Q: The target is a DinB-like domain-containing protein from Thermaceae, possibly just one domain of it.

Target sequence: MQTPPQLAPFLRGEIEGVHWLVSVWLRNLEEVEETIQKWATGLTPEGFWWVPAPQANPIGGLVRHIGGSSYRLLLRGTGQEIPEALRIRPAEEMAPSGRAPEEVLAEFAQNFKQVREGLQALRDEDLMRTVQVGPHPVKAVYVLDHIAAHAQHHAGQVITTRKLWEAKNR

Starting minibinder sequence: SKELRITMTRDGDEYTVIQELNGKTKTDYFFADDKDGSSSDDDLGFDPDEYISTLTKNLFGENPTITETKDDDNRTVTVTK

Predicted starting complex, target first:
């Protein structure tokens, strides 16, 4: 089955029935998800967990972190506590592991599903409420906007790391 | 008058922070920065002194009374005005 050419997410228009700013975020998350599909799939476990340099992170770690961080930020931006099951050190989350690439990608997809579903119903009052990030009172909209910015930041790292892996293995 | 009580318990690089204000409690969990320097974090960096000073300033402004008990892994701070 062939997929027809699709517009870039930012050209796909507003999502029906969704707050206009939430629609902007959801389009960004579509772009991130498509980036992961394009650049983080089709790798052997060796390539998926390859650490390109000291203090750099493997593709598998970045994918895991994008999903996990986005979900934790959704919970914070909606005034919810982070359950113990979602607590993880960022360095531990990003570190090489023995997990199969398809398992990590499925976890990412599940986390992004939760994030998209949690965002879809938000309205002006939800975005304007004050939530606490540590000792800081902040409007929820800033925390929720960070989901998109943070995910795109790390998605760019996935692209670069994939290109480095391919260059190494020419 | 109002009273803020902050209890921090450290286990390795993990902090459990309990904030009690006017009979209501909140519990938060933070990790100290990774020694290897993670380039990105979905949480703001956690500094116990900054947490206490920021929350105290936001709730009490100038010149509150602050009482603190601490050891290597535990801090209890009480703020009144």
């Amino acid at each position: 089955m062939q997929t027809p050419p699709q517009l870039a997410p930012f050209l796909r228009g507003e999502i029906e029935g969704v707050h206009w700013l939430v629609s902007v975020w959801l389009r960004n998350l579509e772009e991130v998800e498509e980036t992961i599909q394009k650049w983080a799939t089709g790798l052997t476990p060796e390539g998926f967990w390859w650490v390109p340099a000291p203090q750099a992170n493997p593709i598998g770690g970045l994918v895991r972190h994008i999903g996990g961080s986005s979900y934790r930020l959704l919970l914070r931006g909606t005034g919810q506590e982070i359950p113990e099951a979602l607590r993880i050190r960022p360095a531990e989350e990003m570190a090489p592991s023995g997990r199969a690439p398809e398992e990590v990608l499925a976890e990412f997809a599940q986390n992004f599903k939760q994030v998209r579903e949690g965002l879809q119903a938000l309205r002006d009052e939800d975005l304007m409420r004050t939530v606490q990030v540590g000792p800081h009172p902040v409007k929820a909209v800033y925390v929720l906007d960070h989901i998109a910015a943070h995910a795109q930041h790390h998605a760019g790292q996935v692209i670069t790391t994939r290109k480095l892996w391919e260059a190494k293995n020419r | 008058s109002k009273e803020l009580r902050i209890t921090m318990t450290r286990d390795g690089d993990e902090y459990t922070v309990i904030q009690e204000l006017n009979g209501k409690t909140k519990t938060d969990y933070f990790f100290a920065d990774d020694k290897d320097g993670s380039s990105s974090d979905d949480d703001l960096g956690f500094d116990p002194d900054e947490y206490i000073s920021t929350l105290t300033k936001n709730l009490f402004g100038e010149n509150p009374t602050i009482t603190e008990t601490k050891d290597d892994d535990n801090r209890t701070v009480t703020v009144t005005k």

What is the site like?

A: It combines histidine-bearing helices, a cluster of arginines including Arg72, Arg76, Arg87 and Arg89, and a turn at Gly134 and Pro135. All structures and binding outcomes here are computed, and none is measured.

Q: Each round changes the binder, starting from the current lead, the best design so far. What's the verdict on Tyr29Phe with Ser38Asp?

A: Favourable: predicted binding improves greatly, and both changes are kept. Without its hydroxyl, strand residue 29 packs against the target's nonpolar Ile82 as well as Arg87. Asp38, in a loop, only grazes the target. The pose shifts, and the binder's Gln19, Thr27 and Asp28 gain polar contacts with Gln132, Glu81 and Arg76 respectively. Neither change can take sole credit.

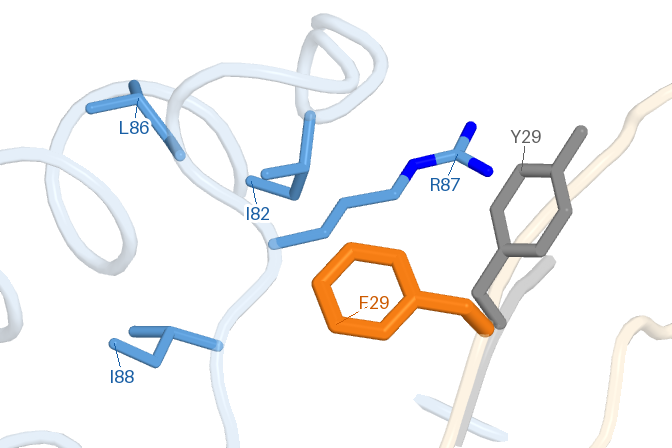
Tyr29Phe near the target's Ile82 and Arg87, with old side chains gray, new ones orange and target residues blue. Throughout, dashed lines are the polar contacts of just the one model drawn; a bond that most other predictions lack is treated as absent in the text.

Q: Are Phe30Val and Asp41Tyr harmful or helpful to the complex?

A: Very harmful in the prediction, which finds no reliable pose. In the lead, Phe30 rests on the target's Gly134, and loop residue Asp41 hydrogen-bonds to His65, His150 and His154. A bulky tyrosine may not fit among those histidines, though losing the Phe30 ring could also matter.

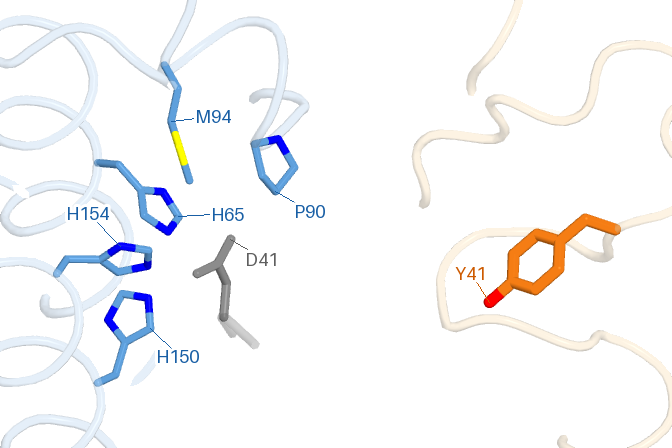
Asp41Tyr overlaid on the lead's pose, near the target's His65, His150 and His154.

Q: What is the net effect of Asp28Glu, Phe30Trp and Leu55Met?

A: A large predicted loss, again without a dependable pose. The lead's Asp28 pairs with the target's Arg76, Phe30 meets Gly134, and helix residue Leu55 meets Pro135. Each replacement is chemically similar but longer or larger, so fit may be the problem.

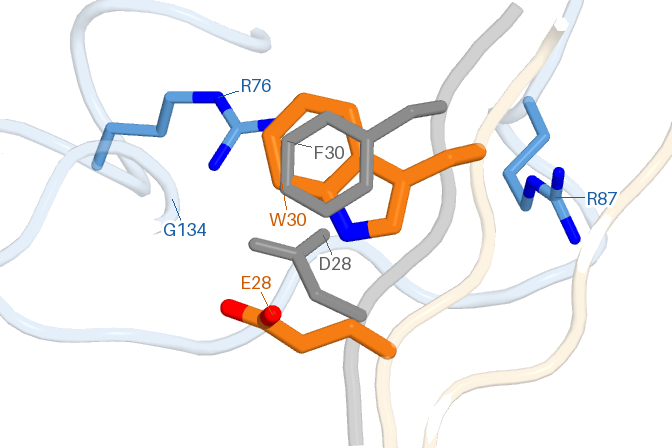
Phe30Trp and Asp28Glu with the target's Arg76, Arg87 and Gly134.

Q: Phe29Tyr with Asn58Thr: tighter, looser or the same?

A: Looser, as modelled. Tyr29 keeps the target's Arg87 but loses Ile82. In the helix, Thr58 still touches Pro137 but lacks asparagine's hydrogen bond to the Pro135 backbone, perhaps being too short. The binder's Gln19 also loses its bond to Gln132.

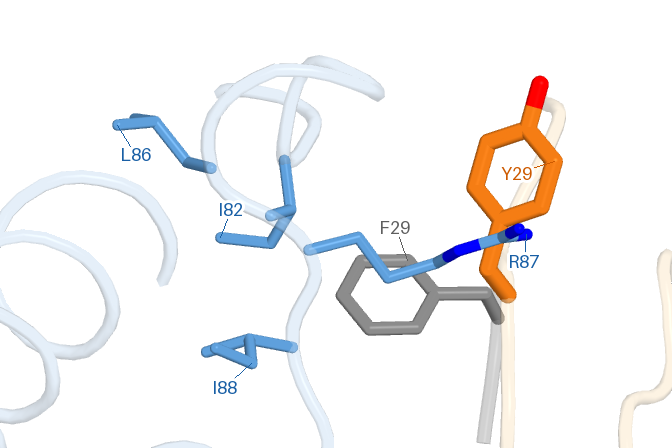
Phe29Tyr beside the target's Ile82 and Arg87.

Q: How do Lys26Arg, Asp43Glu and Phe46Tyr fare?

A: Favourably: predicted binding improves, and all three enter the lead. Lys26 only brushed the target's Gln132, whereas Arg26, with more donor groups, hydrogen-bonds to it and packs against it. Loop residue 46 had no stable contact and now lies against Gly134, Pro135 and His136. Residue 43 leaves Pro90 and just grazes Val133. The gains plausibly outweigh losses elsewhere, including the binder's Phe30 contact.

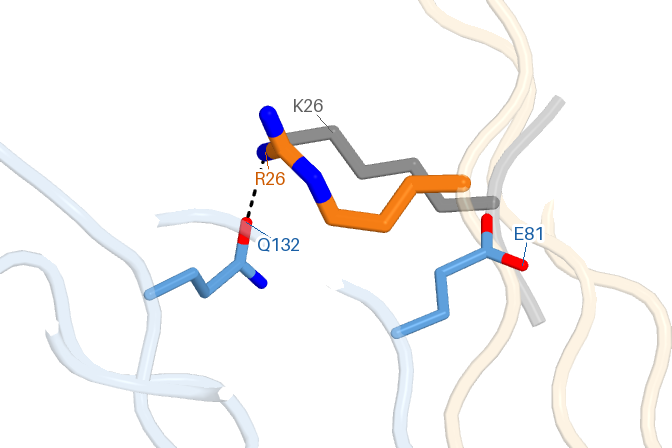
Lys26Arg near the target's Glu81 and Gln132.

Q: Do Asp34Ser and Asn58Met help or harm?

A: They are predicted to harm. Loop residue 34 is peripheral either way. Met58 retains the target's Pro137 but has no amide to bond with the Pro135 backbone, echoing the threonine result. The salt bridge from the binder's Glu14 to Arg87 disappears too.

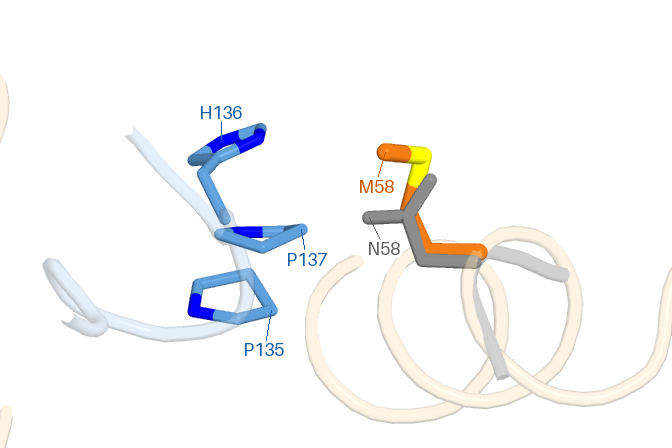
Asn58Met beside the target's Pro135, His136 and Pro137.

Q: What is the net effect of Phe29Ala, Asp34Phe and Asp41Thr?

A: A steep computed loss, with no trustworthy pose. Alanine removes the ring lying on the target's Ile82 and Arg87, threonine removes the carboxylate bonded to His65 and His154, and phenylalanine puts a hydrophobic group at the interface's edge. Their effects can't be separated.

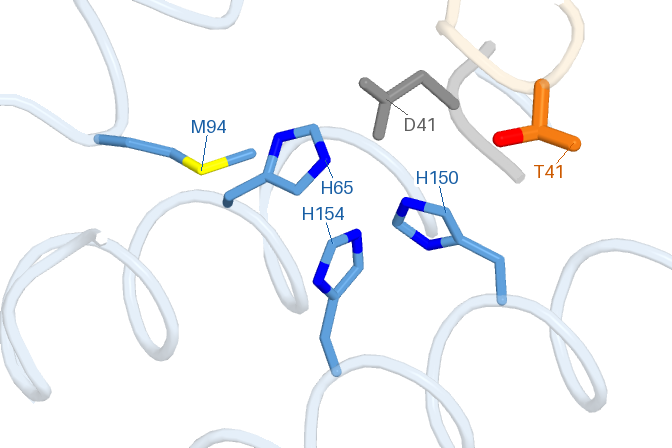
Asp41Thr overlaid on the lead's pose, near the target's His65, His150 and His154.

Q: Is binding tighter, looser or the same with Ser40Arg, Leu44Ala and Leu55Asn?

A: Looser, by prediction. Arg40 keeps the loop's backbone bond to the target's His146 and adds nothing. Ala44 no longer reaches Pro90, and polar Asn55 is probably a poorer partner for Pro135, though still touching it. The binder's Thr27 gains a bond to Glu81, while Thr16 loses one to Arg87.

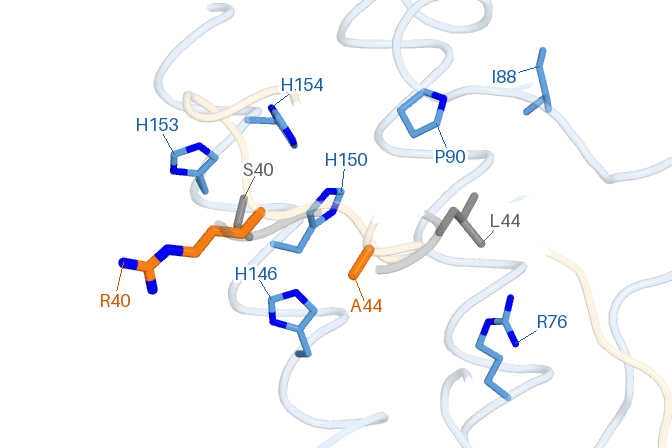
Ser40Arg and Leu44Ala with the target's Pro90, His146 and His150.

Q: What's the verdict on Glu14Arg, Tyr46Gln and Tyr51Glu?

A: Unfavourable, with much weaker predicted binding and a shifted pose. Arg14 pairs with the target's Glu84 but puts a positive charge beside Arg87, formerly this position's salt-bridge partner. Both tyrosine rings are gone from Gly134 and Pro135: Gln46 has no lasting contact, and Glu51 bonds to His136 instead. Charge repulsion and lost packing probably both count.

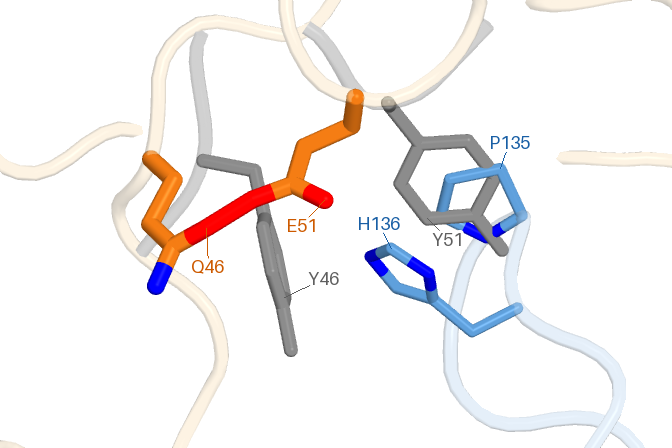
Tyr46Gln and Tyr51Glu near the target's Pro135 and His136, with the old binder overlaid on the new pose.

Q: Are Asp28Glu, Phe29Leu and Tyr51Glu harmful or helpful?

A: Strongly harmful in the model, and the pose is uncertain. They lengthen the acid paired with the target's Arg76 and remove rings from both the Ile82 patch and the Pro135 turn. A charged glutamate seems ill suited to covering proline, but it isn't tested alone.

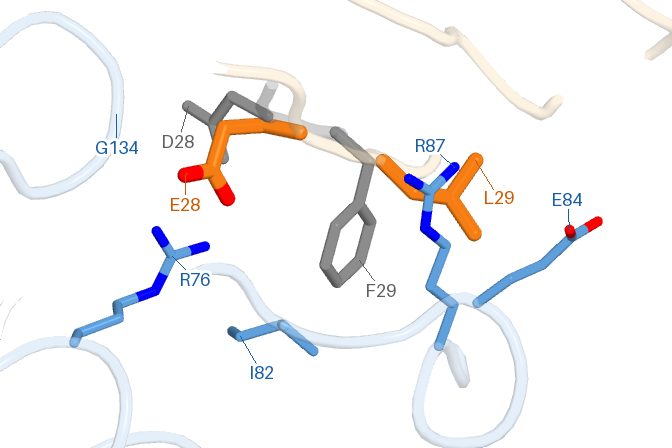
Phe29Leu and Asp28Glu overlaid on the lead's pose, near the target's Arg76, Ile82 and Arg87.

Q: What is the net effect of Ser40Asp and Phe60Met?

A: A predicted gain, so both carry forward. Residue 40 swaps its backbone bond to the target's His146 for a backbone bond to His154 and a hydrogen bond to Gln157, whose amide suits an acceptor like aspartate. Helix residue 60 stays off the interface, so Asp40 is the likelier cause. The gain comes despite losing the salt bridge from the binder's Asp28 to Arg76.

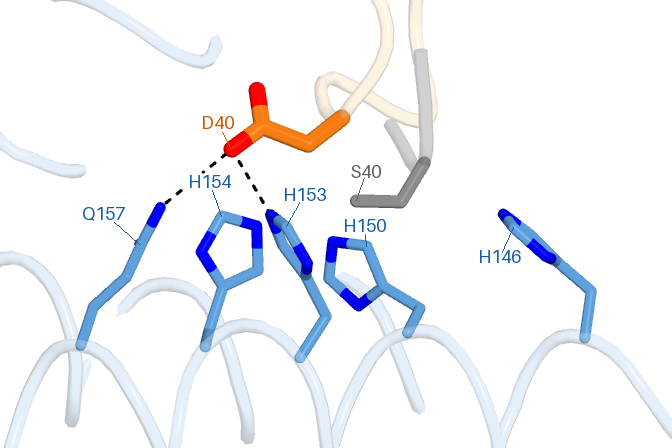
Ser40Asp with the target's His146, His154 and Gln157.

Q: Glu43Asp with Leu55Val: tighter, looser or the same?

A: Far looser, as computed. In the current lead, Glu43 now bridges to the target's Arg72 and Arg76 and packs against Pro90. The shorter aspartate holds none of these. Val55 still meets Pro135, but the binder's Thr16 loses its bond to Arg87, and Gln19 and Arg26 lose theirs to Gln132, suggesting a wider disturbance.

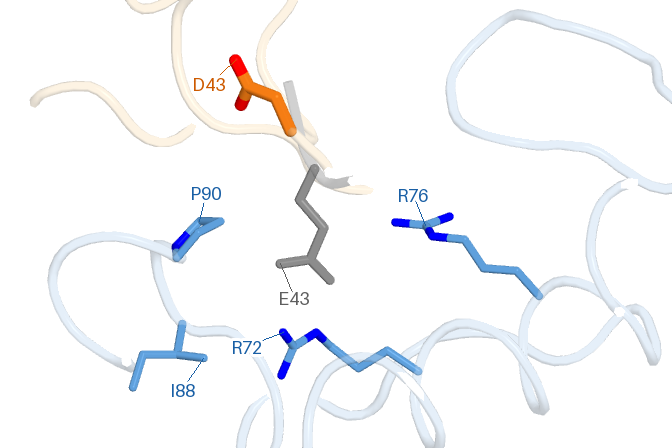
Glu43Asp near the target's Arg72, Arg76 and Pro90.

Q: What's the verdict on Asp40Glu and Glu43Tyr?

A: Neutral: predicted binding is about unchanged, and the lead stays. Glu40 loses the target's His154 and Gln157, and Tyr43 trades both salt bridges for a backbone bond to Arg76. New contacts may compensate, from the binder's Asp28 to Arg76, Asp38 to Met94 and Asp41 to His146. So losing Glu43's bridges may not fully explain the previous round.

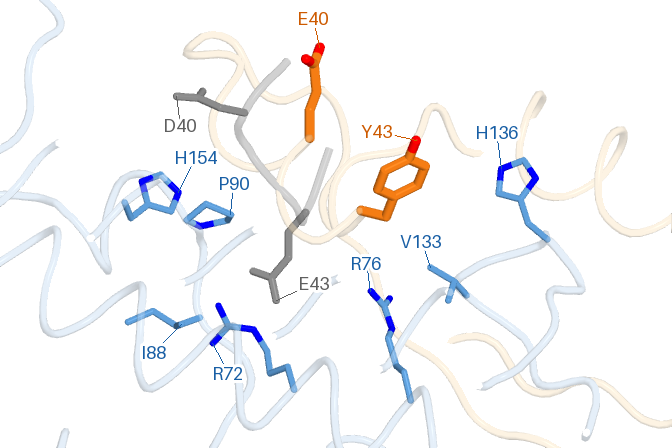
Glu43Tyr and Asp40Glu with the target's Arg72, Arg76 and His154.

Q: Do Asp13Ala and Phe29Ala harm or help?

A: They harm predicted binding. Ala13, in a loop, has no charge to pair with the target's Arg89, and Ala29 touches Arg87 but falls short of Ile82. The binder's Phe31 picks up Arg87, while Thr16 loses its bond there.

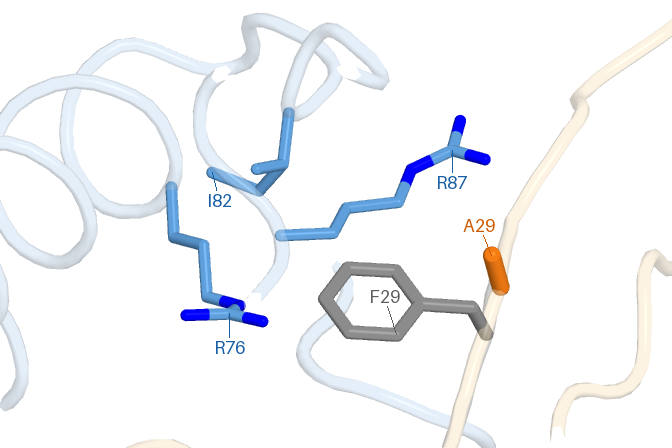
Phe29Ala near the target's Ile82 and Arg87.

Q: What is the net effect of Thr25Arg and Thr27Tyr?

A: A modelled loss. Both sit on a strand near the target's Glu81, yet Arg25 forms no salt bridge, and Tyr27 merely packs against it where threonine made a backbone hydrogen bond. The binder's Arg26 also loses its bond to the Gly134 backbone, so bulky neighbours may unsettle this strand.

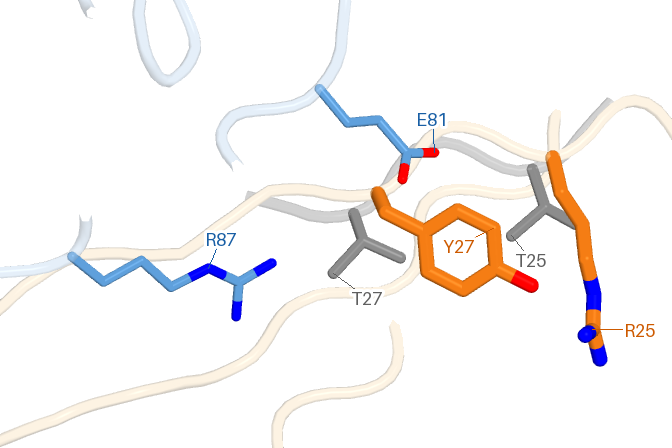
Thr27Tyr and Thr25Arg near the target's Glu81 and Arg87.

Q: Phe31Arg, Asp34Asn and Leu55His: tighter, looser or the same?

A: Much looser in the prediction, with no convincing pose. The lead's Phe31 lies against the target's Ile88 and Arg89, where another arginine could be repelled. Histidine makes the Pro135 contact more polar, while Asp34 had no stable contact to lose.

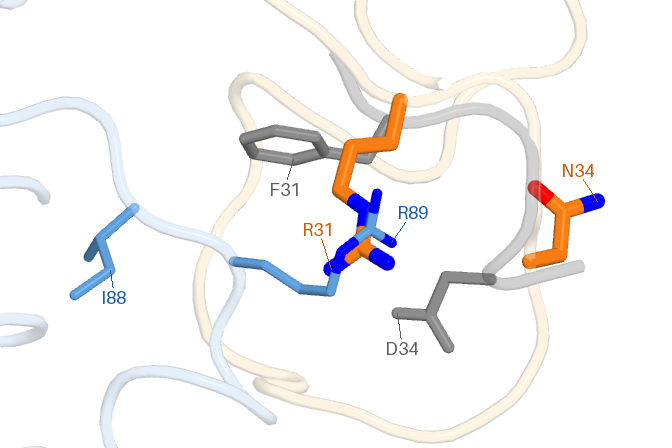
Phe31Arg and Asp34Asn overlaid on the lead's pose, near the target's Ile88 and Arg89.

Q: How do Phe31Asn and Tyr51Ala fare?

A: Unfavourably: predicted binding is far weaker, and the pose is unresolved. One ring is taken from the target's Ile88 and Arg89, another from Gly134 and Pro135. No charge is added, so lost packing is the simplest inference, although the binder's own fold could also suffer.

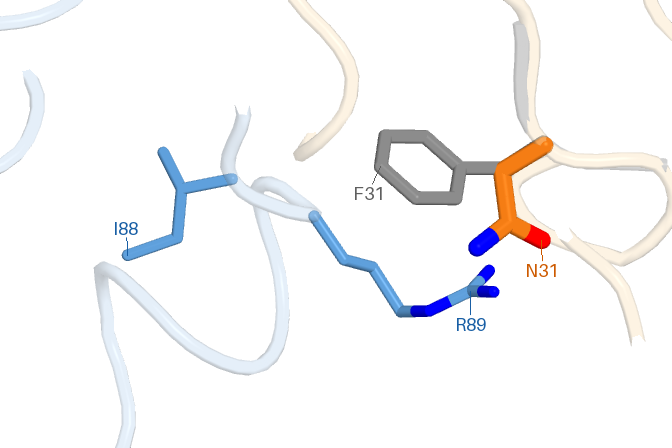
Phe31Asn overlaid on the lead's pose, near the target's Ile88 and Arg89.

Q: Are Phe29Tyr and Asp40Ser harmful or helpful?

A: Neither; they are predicted to be roughly neutral, and aren't kept. This time Tyr29 holds both Ile82 and Arg87 of the target, so its hydroxyl can be tolerated. Ser40 gives up Gln157 but bonds to His154 and touches His153. Salt bridges from the binder's Asp28 to Arg76 and Asp42 to Arg72 may offset the losses.

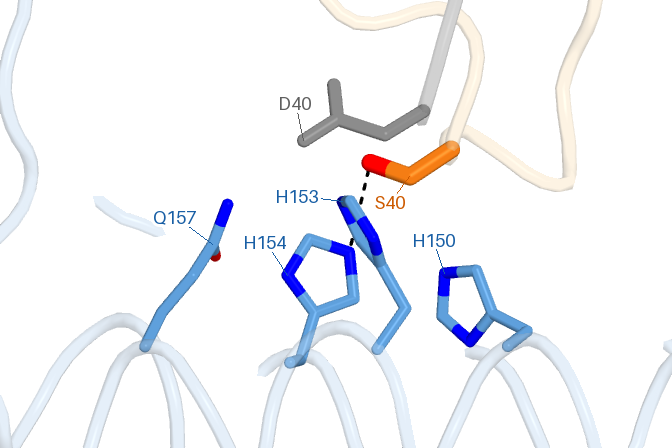
Asp40Ser with the target's His153, His154 and Gln157.

Q: Which design is best overall?

A: The current lead, which carries Lys26Arg, Tyr29Phe, Ser38Asp, Ser40Asp, Asp43Glu, Phe46Tyr and Phe60Met. Its modelled interface is confident, and it is predicted to bind far better than the start.

Final sequence: SKELRITMTRDGDEYTVIQELNGKTRTDFFFADDKDGDSDDDELGYDPDEYISTLTKNLMGENPTITETKDDDNRTVTVTK

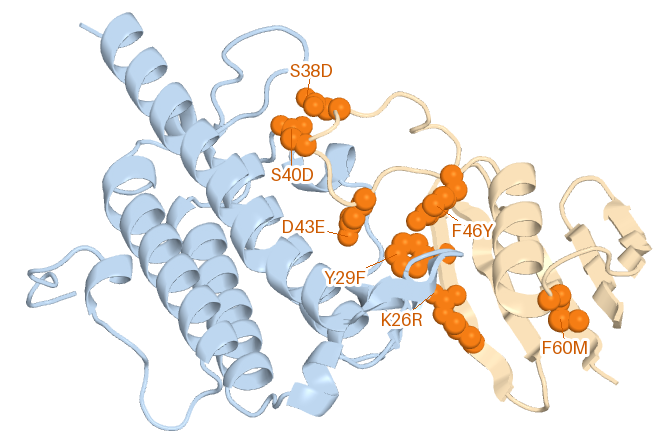
The final complex, with the target pale blue, the binder pale orange and changed side chains as orange spheres.

Q: What does this target want from a binder?

A: Changes always come in groups here, so individual roles are inferred. The predictions favour aromatic rings at binder positions 29 and 31, against the target's Ile82 and Arg87 to Arg89. They also favour covering the target's Pro135 turn with Tyr46, Tyr51, Thr54 and Leu55, with Asn58 bonding to its backbone.

Around those patches, they favour acids at binder positions 13 and 14 for the target's Arg89 and Arg87, and hydrogen bonds from the binder's Arg26 and Thr27 to Gln132 and Glu81. An acidic loop at binder positions 40 to 43 suits the target's histidines, Arg72 and Arg76, although 40 and 43 tolerate some substitutions.

They disfavour small or charged replacements for the contacting rings, positive charges facing the target's arginines, and extra bulk beside the binder's Arg26. Every variant that replaces the binder's Phe30, Asp41, Leu55 or Asn58 is also predicted to bind more weakly.